User: The target is a EutP/PduV family microcompartment system protein from Propionibacteriaceae, possibly a single domain of it.

Target sequence: MTRAMLLGPIGCGKTTLAQALRGDERTELKTQAIVAEGDVIDTPGEYVEHGRFNHALLLTSHEADLALLLESAAGEESRVPPGFATMFTCPVLGVVTKVDIAPDDGIRMARERLENAAVAEIVETSAVTGQGIVELGDAMARLAAEGVA

Starting design, an 85-residue minibinder: SEGEREKRRVKKMAKELLKKLEELKKKYGDDAKKIIEELKEGIDKHPETSEFIKGMMLAGFEILLTNPDPRLRRKFLKKLLEIAQ

This is the structural model for those sequences.
């Protein structure tokens, strides 16, 4: 069973993607466990004000096999900071969501945000159409296996 | 890219803080509270690094210094050393 953290801005499709992963018989990993979901917000203020969240995030990344960092191609707001993935103790896989309804440049902009977050690789998906879900499952399995070593 | 620049800043900060940690352990022993106070001062010397990364860096050192599970303490020390490479 692959244990994943599911992270991303509000409205990026975290719940819908989690449902698609659990319900898709085409992936070699038949069971996914979402051990944490979190909204990624770059809030104003000093770093010491967010200590409980930062501890929870790091401790959960130790318990997880990988993290999924989602960015919507549909133009929802995102404040994922540069280098977001750097401190994680598990691999961070970037996921572009909602590609079925992407406006012009939506996918490119989402990929750019994930690249700036320093994710290990990027998969483009639509939970609604099923596009990319098998590829995502395969990448999750591969990265989770690498993280166990 | 902005991600690559931030990654380099994080690496530099991790190196400096790990050296500072060695010195602080000699000075304060197992007084994690005093060591953490001094590490915060070191973090504050990196104004171009995002508040998110500074917060995660501090949390990593806090886990390494204070978590009751020694395997977890070693895991986070190893992570910081990897970042500093």
């Amino acid at each position: 069973m692959t244990r994943a953290m599911l992270l991303g801005p509000i409205g990026c499709g975290k719940t819908t993607l989690a449902q698609a992963l659990r319900g898709d018989e085409r992936t070699e990993l038949k069971t996914q466990a979402i051990v944490a979901e979190g909204d990624v917000i770059d809030t104003p203020g000093e770093y010491v004000e967010h200590g409980r969240f930062n501890h929870a995030l790091l401790l959960t990344s130790h318990e997880a096999d990988l993290a999924l960092l989602l960015e919507s191609a549909a133009g929802e707001e995102s404040r994922v900071p540069p280098g977001f993935a750097t401190m994680f103790t598990c691999p961070v896989l970037g996921v572009v969501t909602k590609v079925d309804i992407a406006p012009d440049d939506g996918i490119r902009m989402a990929r750019e945000r994930l690249e700036n977050a320093a994710v290990a690789e990027i998969v483009e998906t639509s939970a609604v159409t099923g596009q990319g879900i098998v590829e995502l499952g395969d990448a999750m399995a591969r990265l989770a296996a690498e993280g166990v070593a | 890219s902005e991600g690559e620049r931030e990654k380099r800043r994080v690496k530099k900060m991790a190196k400096e803080l790990l050296k500072k940690l060695e010195e602080l352990k000699k000075k304060y022993g197992d007084d994690a509270k005093k060591i953490i106070e001094e590490l915060k001062e070191g973090i504050d010397k990196h104004p171009e690094t995002s508040e998110f990364i500074k917060g995660m860096m501090l949390a990593g050192f806090e886990i390494l210094l204070t978590n009751p599970d020694p395997r977890l303490r070693r895991k986070f020390l190893k992570k910081l050393l990897e970042i500093a490479q």

How does this design sit on the target?

Expert: Every structure and outcome here is a computed prediction, with no binding measurement behind it. The binder's third and fourth helices lie across a target helix bearing Asn54, His55, Leu57, Leu58, Leu59 and His62, and across the target stretch from Pro81 to Thr89. Binder Met56 sits between the two. At one side, residues from the second and third helices surround target Tyr47, while the first helix reaches target Pro82, Gly83 and Thr86.

User: The first step mutates the binder with Glu6Met and Leu72Val. Would this variant bind better or worse than the starting design?

Expert: Better, by prediction, so it becomes the best design so far. In the first helix, Met6 lies against target Pro82 and Gly83 as the glutamate did, and an uncharged chain may suit that nonpolar spot. In the fourth, the shorter Val72 keeps target His62 but gives up Leu59. Binder Val10 also leaves target Thr86. Neither mutation can be credited separately.

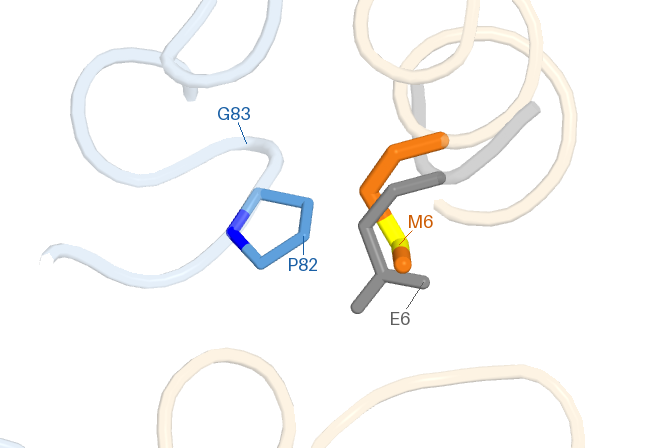
Glu6Met beside target Pro82 and Gly83, with the old side chain gray, the new one orange and target residues blue. In every panel, a dashed line is a polar contact in that particular model; the text counts only contacts that most of the models share.

User: Explain whether Gly3Arg with Ile53Val gains or loses affinity compared with the best design so far.

Expert: Neither; predicted affinity is about the same, and the pair is not kept. Gly3, in the first helix, has a backbone hydrogen bond to target Asn116, whereas arginine only grazes Glu115 and Asn116. In the third helix, valine rests on target Gly83 just as isoleucine does, offering much the same chemistry.

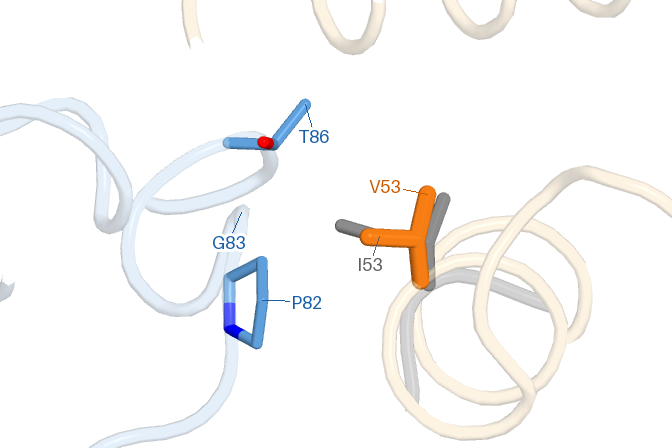
Ile53Val with target Pro82, Gly83 and Thr86.

User: Is binding better after Met56Tyr, or not?

Expert: It is predicted to be far worse, so Met56 stays. The methionine nestles among target Asn54, Leu57, Leu58 and Met87. Tyrosine keeps these and adds Phe84 and Phe88, but binder Lys40 and Glu51 lose their hydrogen bonds to target Tyr47. The rigid ring probably shifts the binder where a flexible chain simply fits.

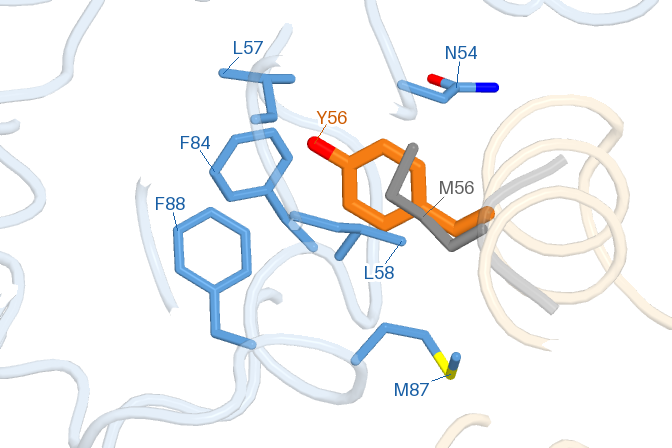
Met56Tyr among target Asn54, Leu57, Leu58, Phe84, Met87 and Phe88.

User: Does Lys40Asn with Lys54Val reduce the binder's affinity?

Expert: Yes, predicted affinity falls sharply, and both are discarded. Lys40, in the second helix, has a backbone hydrogen bond with target Tyr47, and Lys54, in the third, lies against that residue. Neither replacement holds a lasting contact, and binder Asp44 and Glu51 lose their bonds to the tyrosine too. This suggests that the residues around it work as a unit.

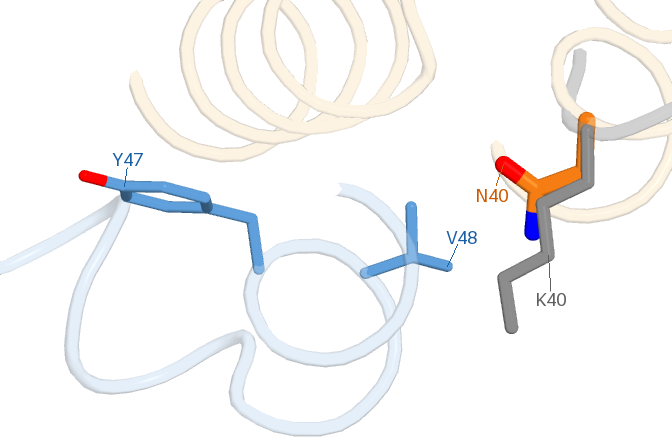
Lys40Asn near target Tyr47 and Val48.

User: How do Lys33Glu and Ile83Val together alter the way the binder recognises the target?

Expert: Predicted recognition improves, and this is now the best design so far. Position 33, in the second helix, stays clear of the target with either charge. Near the end of the fourth helix, Ile83 touches target Met87, while the smaller valine touches Thr86 instead. The gain could come from that fit or from the charge reversal; the contacts do not settle it.

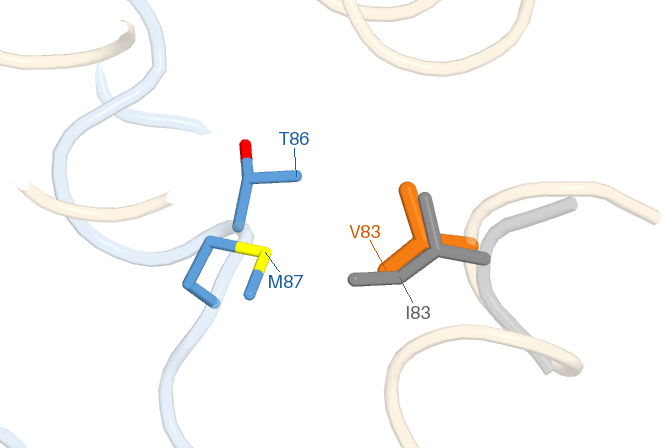
Ile83Val with target Thr86 and Met87.

User: Would Asp44Met with Lys79Phe be a gain or a loss for binding?

Expert: A large predicted loss, so neither is kept. Asp44, in the second helix, hydrogen-bonds to target Tyr47, whereas methionine leans on Val48. Lys79, in the fourth, bonds to the backbone of target Thr86 and Phe88. Phenylalanine still lies against target Met87, Phe88 and Thr89 but has no donor for those bonds. Both mutations trade polar contacts for nonpolar ones, and either could be responsible.

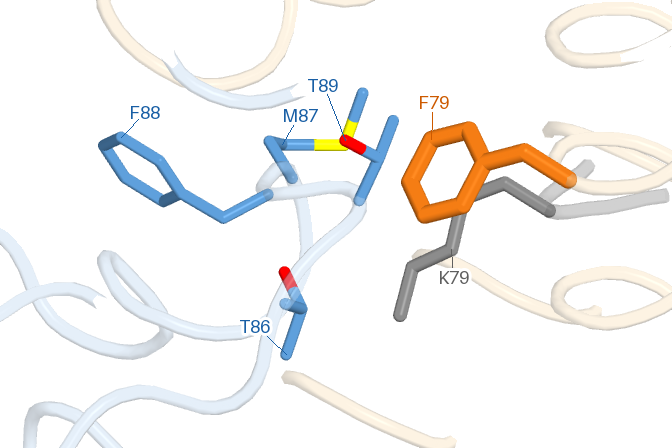
Lys79Phe with target Thr86, Met87, Phe88 and Thr89.

User: Would the Glu51Gly variant bind better or worse than the best design so far?

Expert: Worse, in the prediction, so Glu51 remains. From the third helix, the glutamate rests against target Tyr47 and hydrogen-bonds to its backbone. Glycine does neither, and binder Lys40 also loses its bond to Tyr47. A new backbone bond to target Asp42 apparently does not compensate.

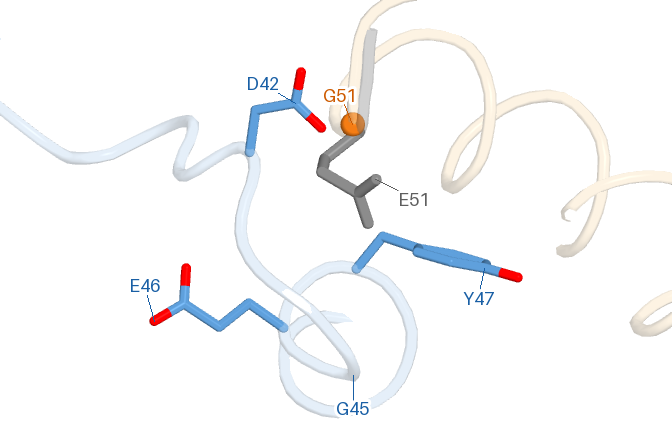
Glu51Gly near target Asp42, Gly45, Glu46 and Tyr47.

User: Explain whether Gly55His with Met56Tyr gains or loses affinity.

Expert: It loses a great deal of predicted affinity and is set aside. Gly55, in the third helix, just brushes target Tyr47 and Asn54, while histidine presses on Val48. Tyr56 keeps the methionine's partners, reaches target Phe88 and bonds to the backbone of Phe84. Yet binder Lys40, Ile43 and Asp44 lose contacts with target Tyr47, perhaps displaced by the added bulk. Since Tyr56 fares badly alone, the histidine's share is unclear.

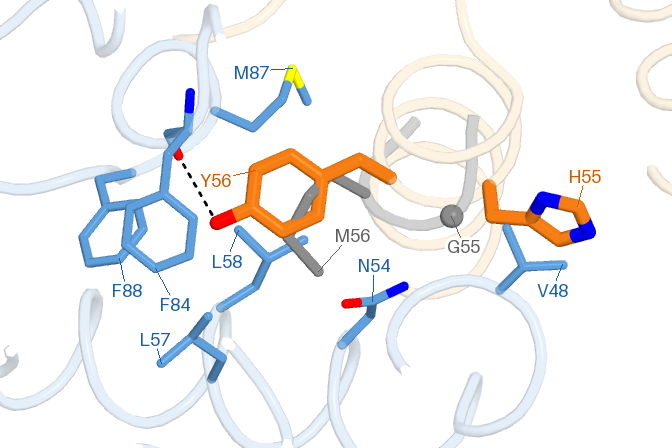
Gly55His and Met56Tyr with target Val48, Asn54, Leu57, Leu58, Phe84, Met87 and Phe88.

User: Is binding better after Lys75Trp, or not?

Expert: No, the prediction is far worse, and Lys75 stays. The lysine, in the fourth helix, lies along target His62 and Thr89. With tryptophan, the binder cannot be placed reliably on the target, so there are no new contacts to interpret. The broad ring may not fit there, but that is a guess.

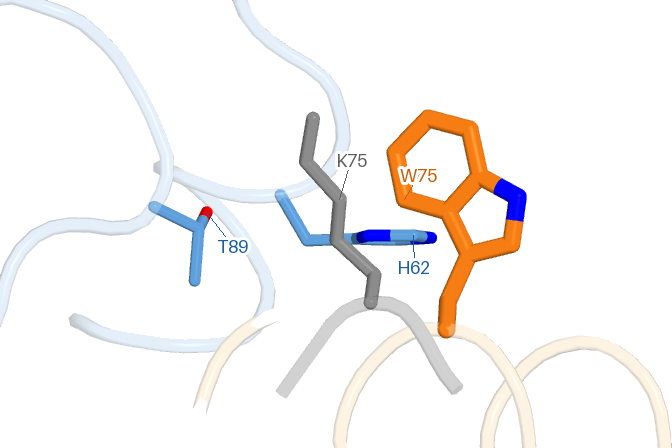
Lys75Trp with target His62 and Thr89.

User: Does Ala59Pro with Phe76Tyr reduce affinity?

Expert: Yes, a steep drop is predicted, and the pair is rejected. Pro59 touches target Asn54 and His55 as alanine does. Tyr76, in the fourth helix, keeps target Leu58, His62 and Thr89 and adds a hydrogen bond to the Leu58 backbone. However, binder Lys40 and Glu51 lose their bonds to target Tyr47. Proline may distort the third helix, or the new hydroxyl may shift the binder.

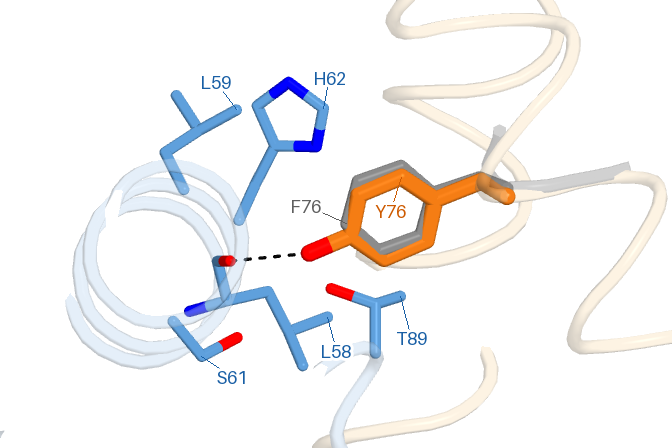
Phe76Tyr with target Leu58, Leu59, Ser61, His62 and Thr89.

User: How does Ile53Gln alter recognition of the target?

Expert: Recognition is predicted to improve, making this the best design so far. Isoleucine merely rests on target Gly83, whereas glutamine hydrogen-bonds to the backbone of both Pro82 and Gly83. An amide can pair with exposed backbone in a way that isoleucine and valine cannot. That seems to outweigh binder Phe52 leaving target Leu57 and binder Met57 leaving target Met87.

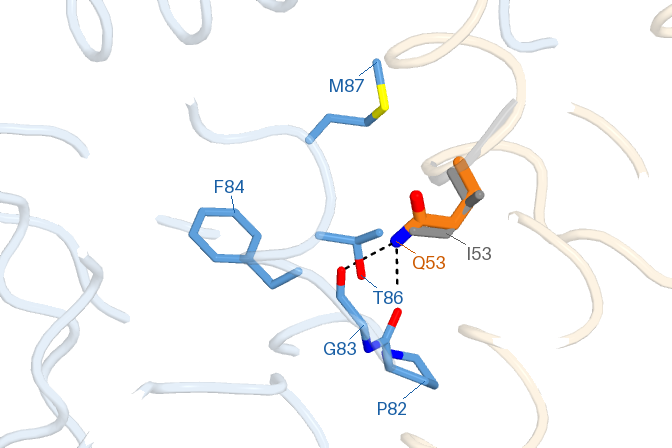
Ile53Gln with target Pro82, Gly83, Phe84, Thr86 and Met87.

User: Would Met6Ile with Met56Tyr be a gain or a loss?

Expert: A heavy loss, as modelled, so both methionines stay. Ile6 touches target Pro82 just as Met6 does. Tyr56 again adds target Phe84 and Phe88, with a bond to the Phe84 backbone. Meanwhile, binder Gln53 loses its bond to target Pro82, and binder Ile63 and Val83 leave target Leu58 and Thr86, respectively. The tyrosine is the likely cause, given its result alone.

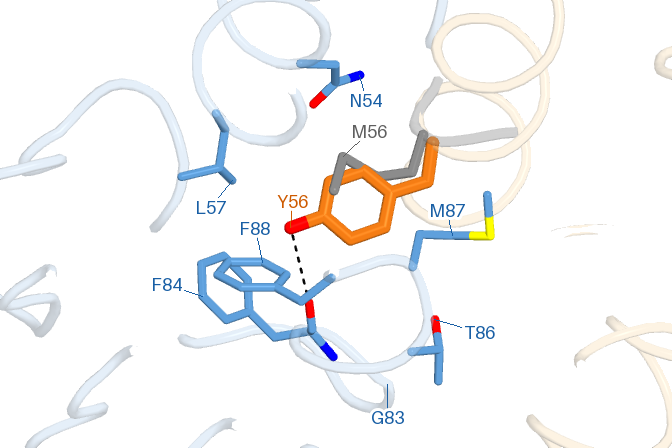
Met56Tyr with target Asn54, Leu57, Gly83, Phe84, Thr86, Met87 and Phe88.

User: Would Lys7Arg with Phe52Leu bind better or worse than the best design so far?

Expert: Worse, by prediction, and neither carries forward. In the first helix, Lys7 skims target Thr86 and Ala118, and arginine skims only Ala118. In the third, Leu52 keeps phenylalanine's partners, target Pro81 and Phe84, though it may cover them less fully. Binder Met6 leaves target Pro82, and binder Ala59 and Glu62 no longer rest on target His55. The two mutations' effects cannot be separated.

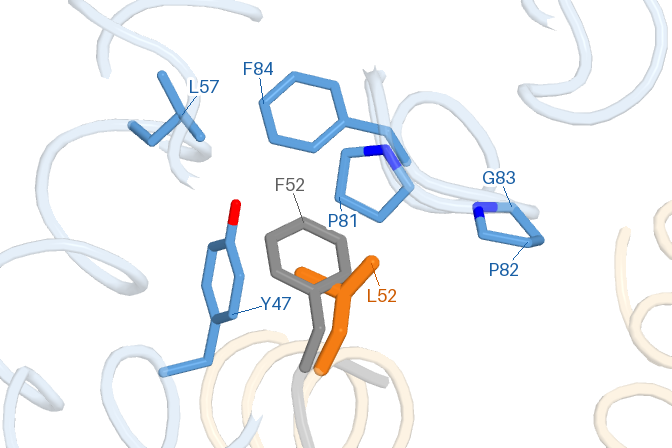
Phe52Leu with target Tyr47, Leu57, Pro81, Pro82, Gly83 and Phe84.

User: Explain whether Lys79Trp gains or loses affinity.

Expert: It loses much of its predicted affinity, so Lys79 stays. Tryptophan touches target Leu58, Met87 and Thr89 but lacks the lysine's bonds to the backbone of Thr86 and Phe88. Nearby, binder Val72 leaves target His62, and binder Lys75 and Phe76 leave target Thr89, although the first helix gains contacts. Together with the phenylalanine variant, this suggests the site needs a slender hydrogen-bond donor.

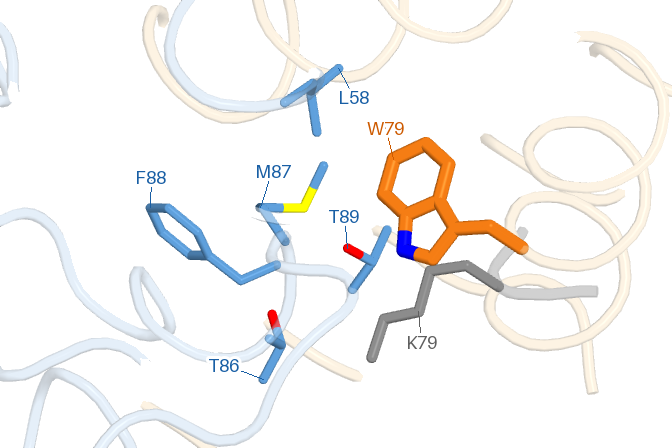
Lys79Trp with target Leu58, Thr86, Met87, Phe88 and Thr89.

User: Is binding better after Val72Met, or not?

Expert: No, it is computed to be worse, and Val72 is retained. Methionine keeps target His62 and reaches Leu59, as the original leucine did. The contacts do not explain the decline, though a preference for a short side chain would also fit the first step.

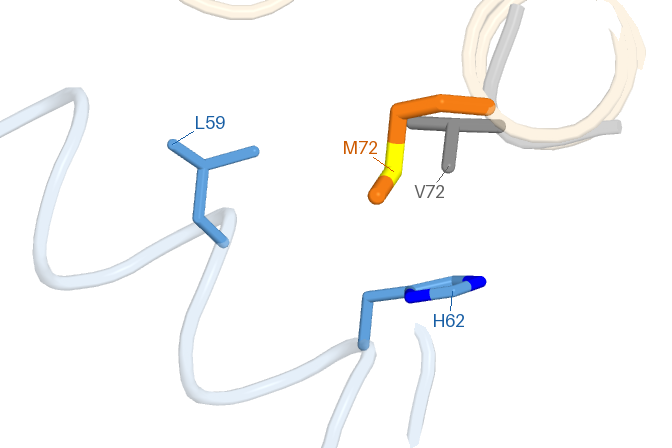
Val72Met with target Leu59 and His62.

User: Does Ala59Ile reduce the binder's affinity?

Expert: Yes, predicted affinity drops, so Ala59 stays. Isoleucine adds target Gly51 and Leu58 to alanine's partners, Asn54 and His55. But binder Glu62 loses its hydrogen bond and other contact with target His55, and binder Met56 leaves target Leu57. The branched chain probably crowds a spot where the helices sit close.

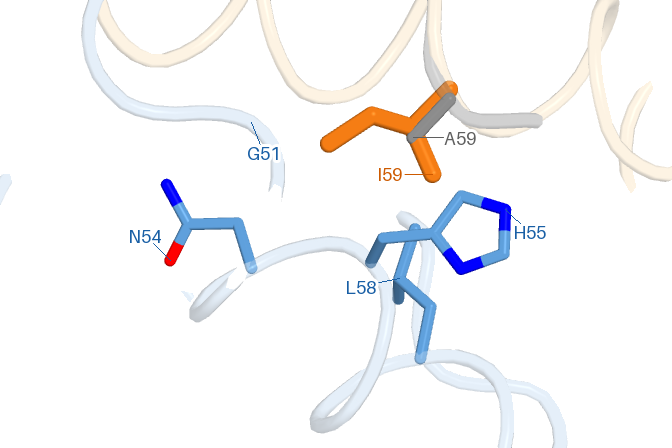
Ala59Ile with target Gly51, Asn54, His55 and Leu58.

User: Which design is best overall?

Expert: The one carrying Glu6Met, Lys33Glu, Ile53Gln, Leu72Val and Ile83Val. It is predicted to bind far better than the starting design, and its interface is modelled with confidence.

Final sequence: SEGERMKRRVKKMAKELLKKLEELKKKYGDDAEKIIEELKEGIDKHPETSEFQKGMMLAGFEILLTNPDPRVRRKFLKKLLEVAQ

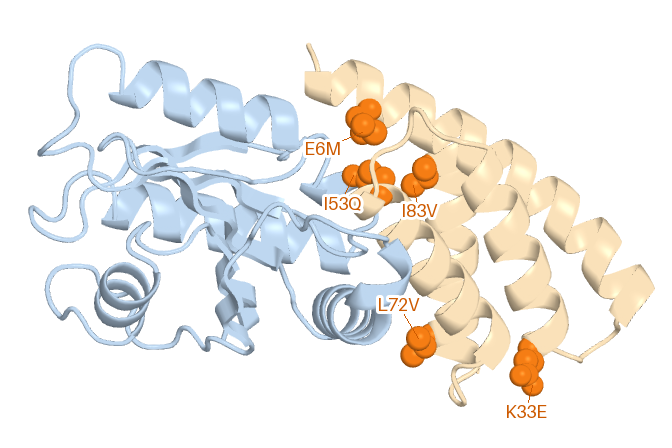
The whole final complex, with the target pale blue, the binder pale orange and side chains that differ from the start as orange spheres.

User: What does this target want from a binder?

Expert: The predictions favor a nonpolar center held in place by hydrogen bonds. On the binder, that means flexible Met56 against target Leu57, Leu58 and Met87, with Phe52, Ile63 and Phe76 covering nearby surface and a small Ala59 facing target Asn54 and His55. Around that center, they favor binder Lys40, Ile43, Asp44, Glu51 and Lys54 enclosing target Tyr47, and binder Glu62 bonding to target His55. The target's exposed backbone suits long polar side chains: binder Gln53 for Pro82 and Gly83, and binder Lys79 for Thr86 and Phe88. Binder Met6, Glu33, Val72 and Val83 belong to the best design, though each arrives as half of a pair.

The predictions disfavor tyrosine at binder position 56, tryptophan at 75 or 79, isoleucine at 59, methionine at 72, and stripping side chains from around target Tyr47. A larger residue often touches more of this target yet lowers predicted affinity, commonly while hydrogen bonds elsewhere are lost.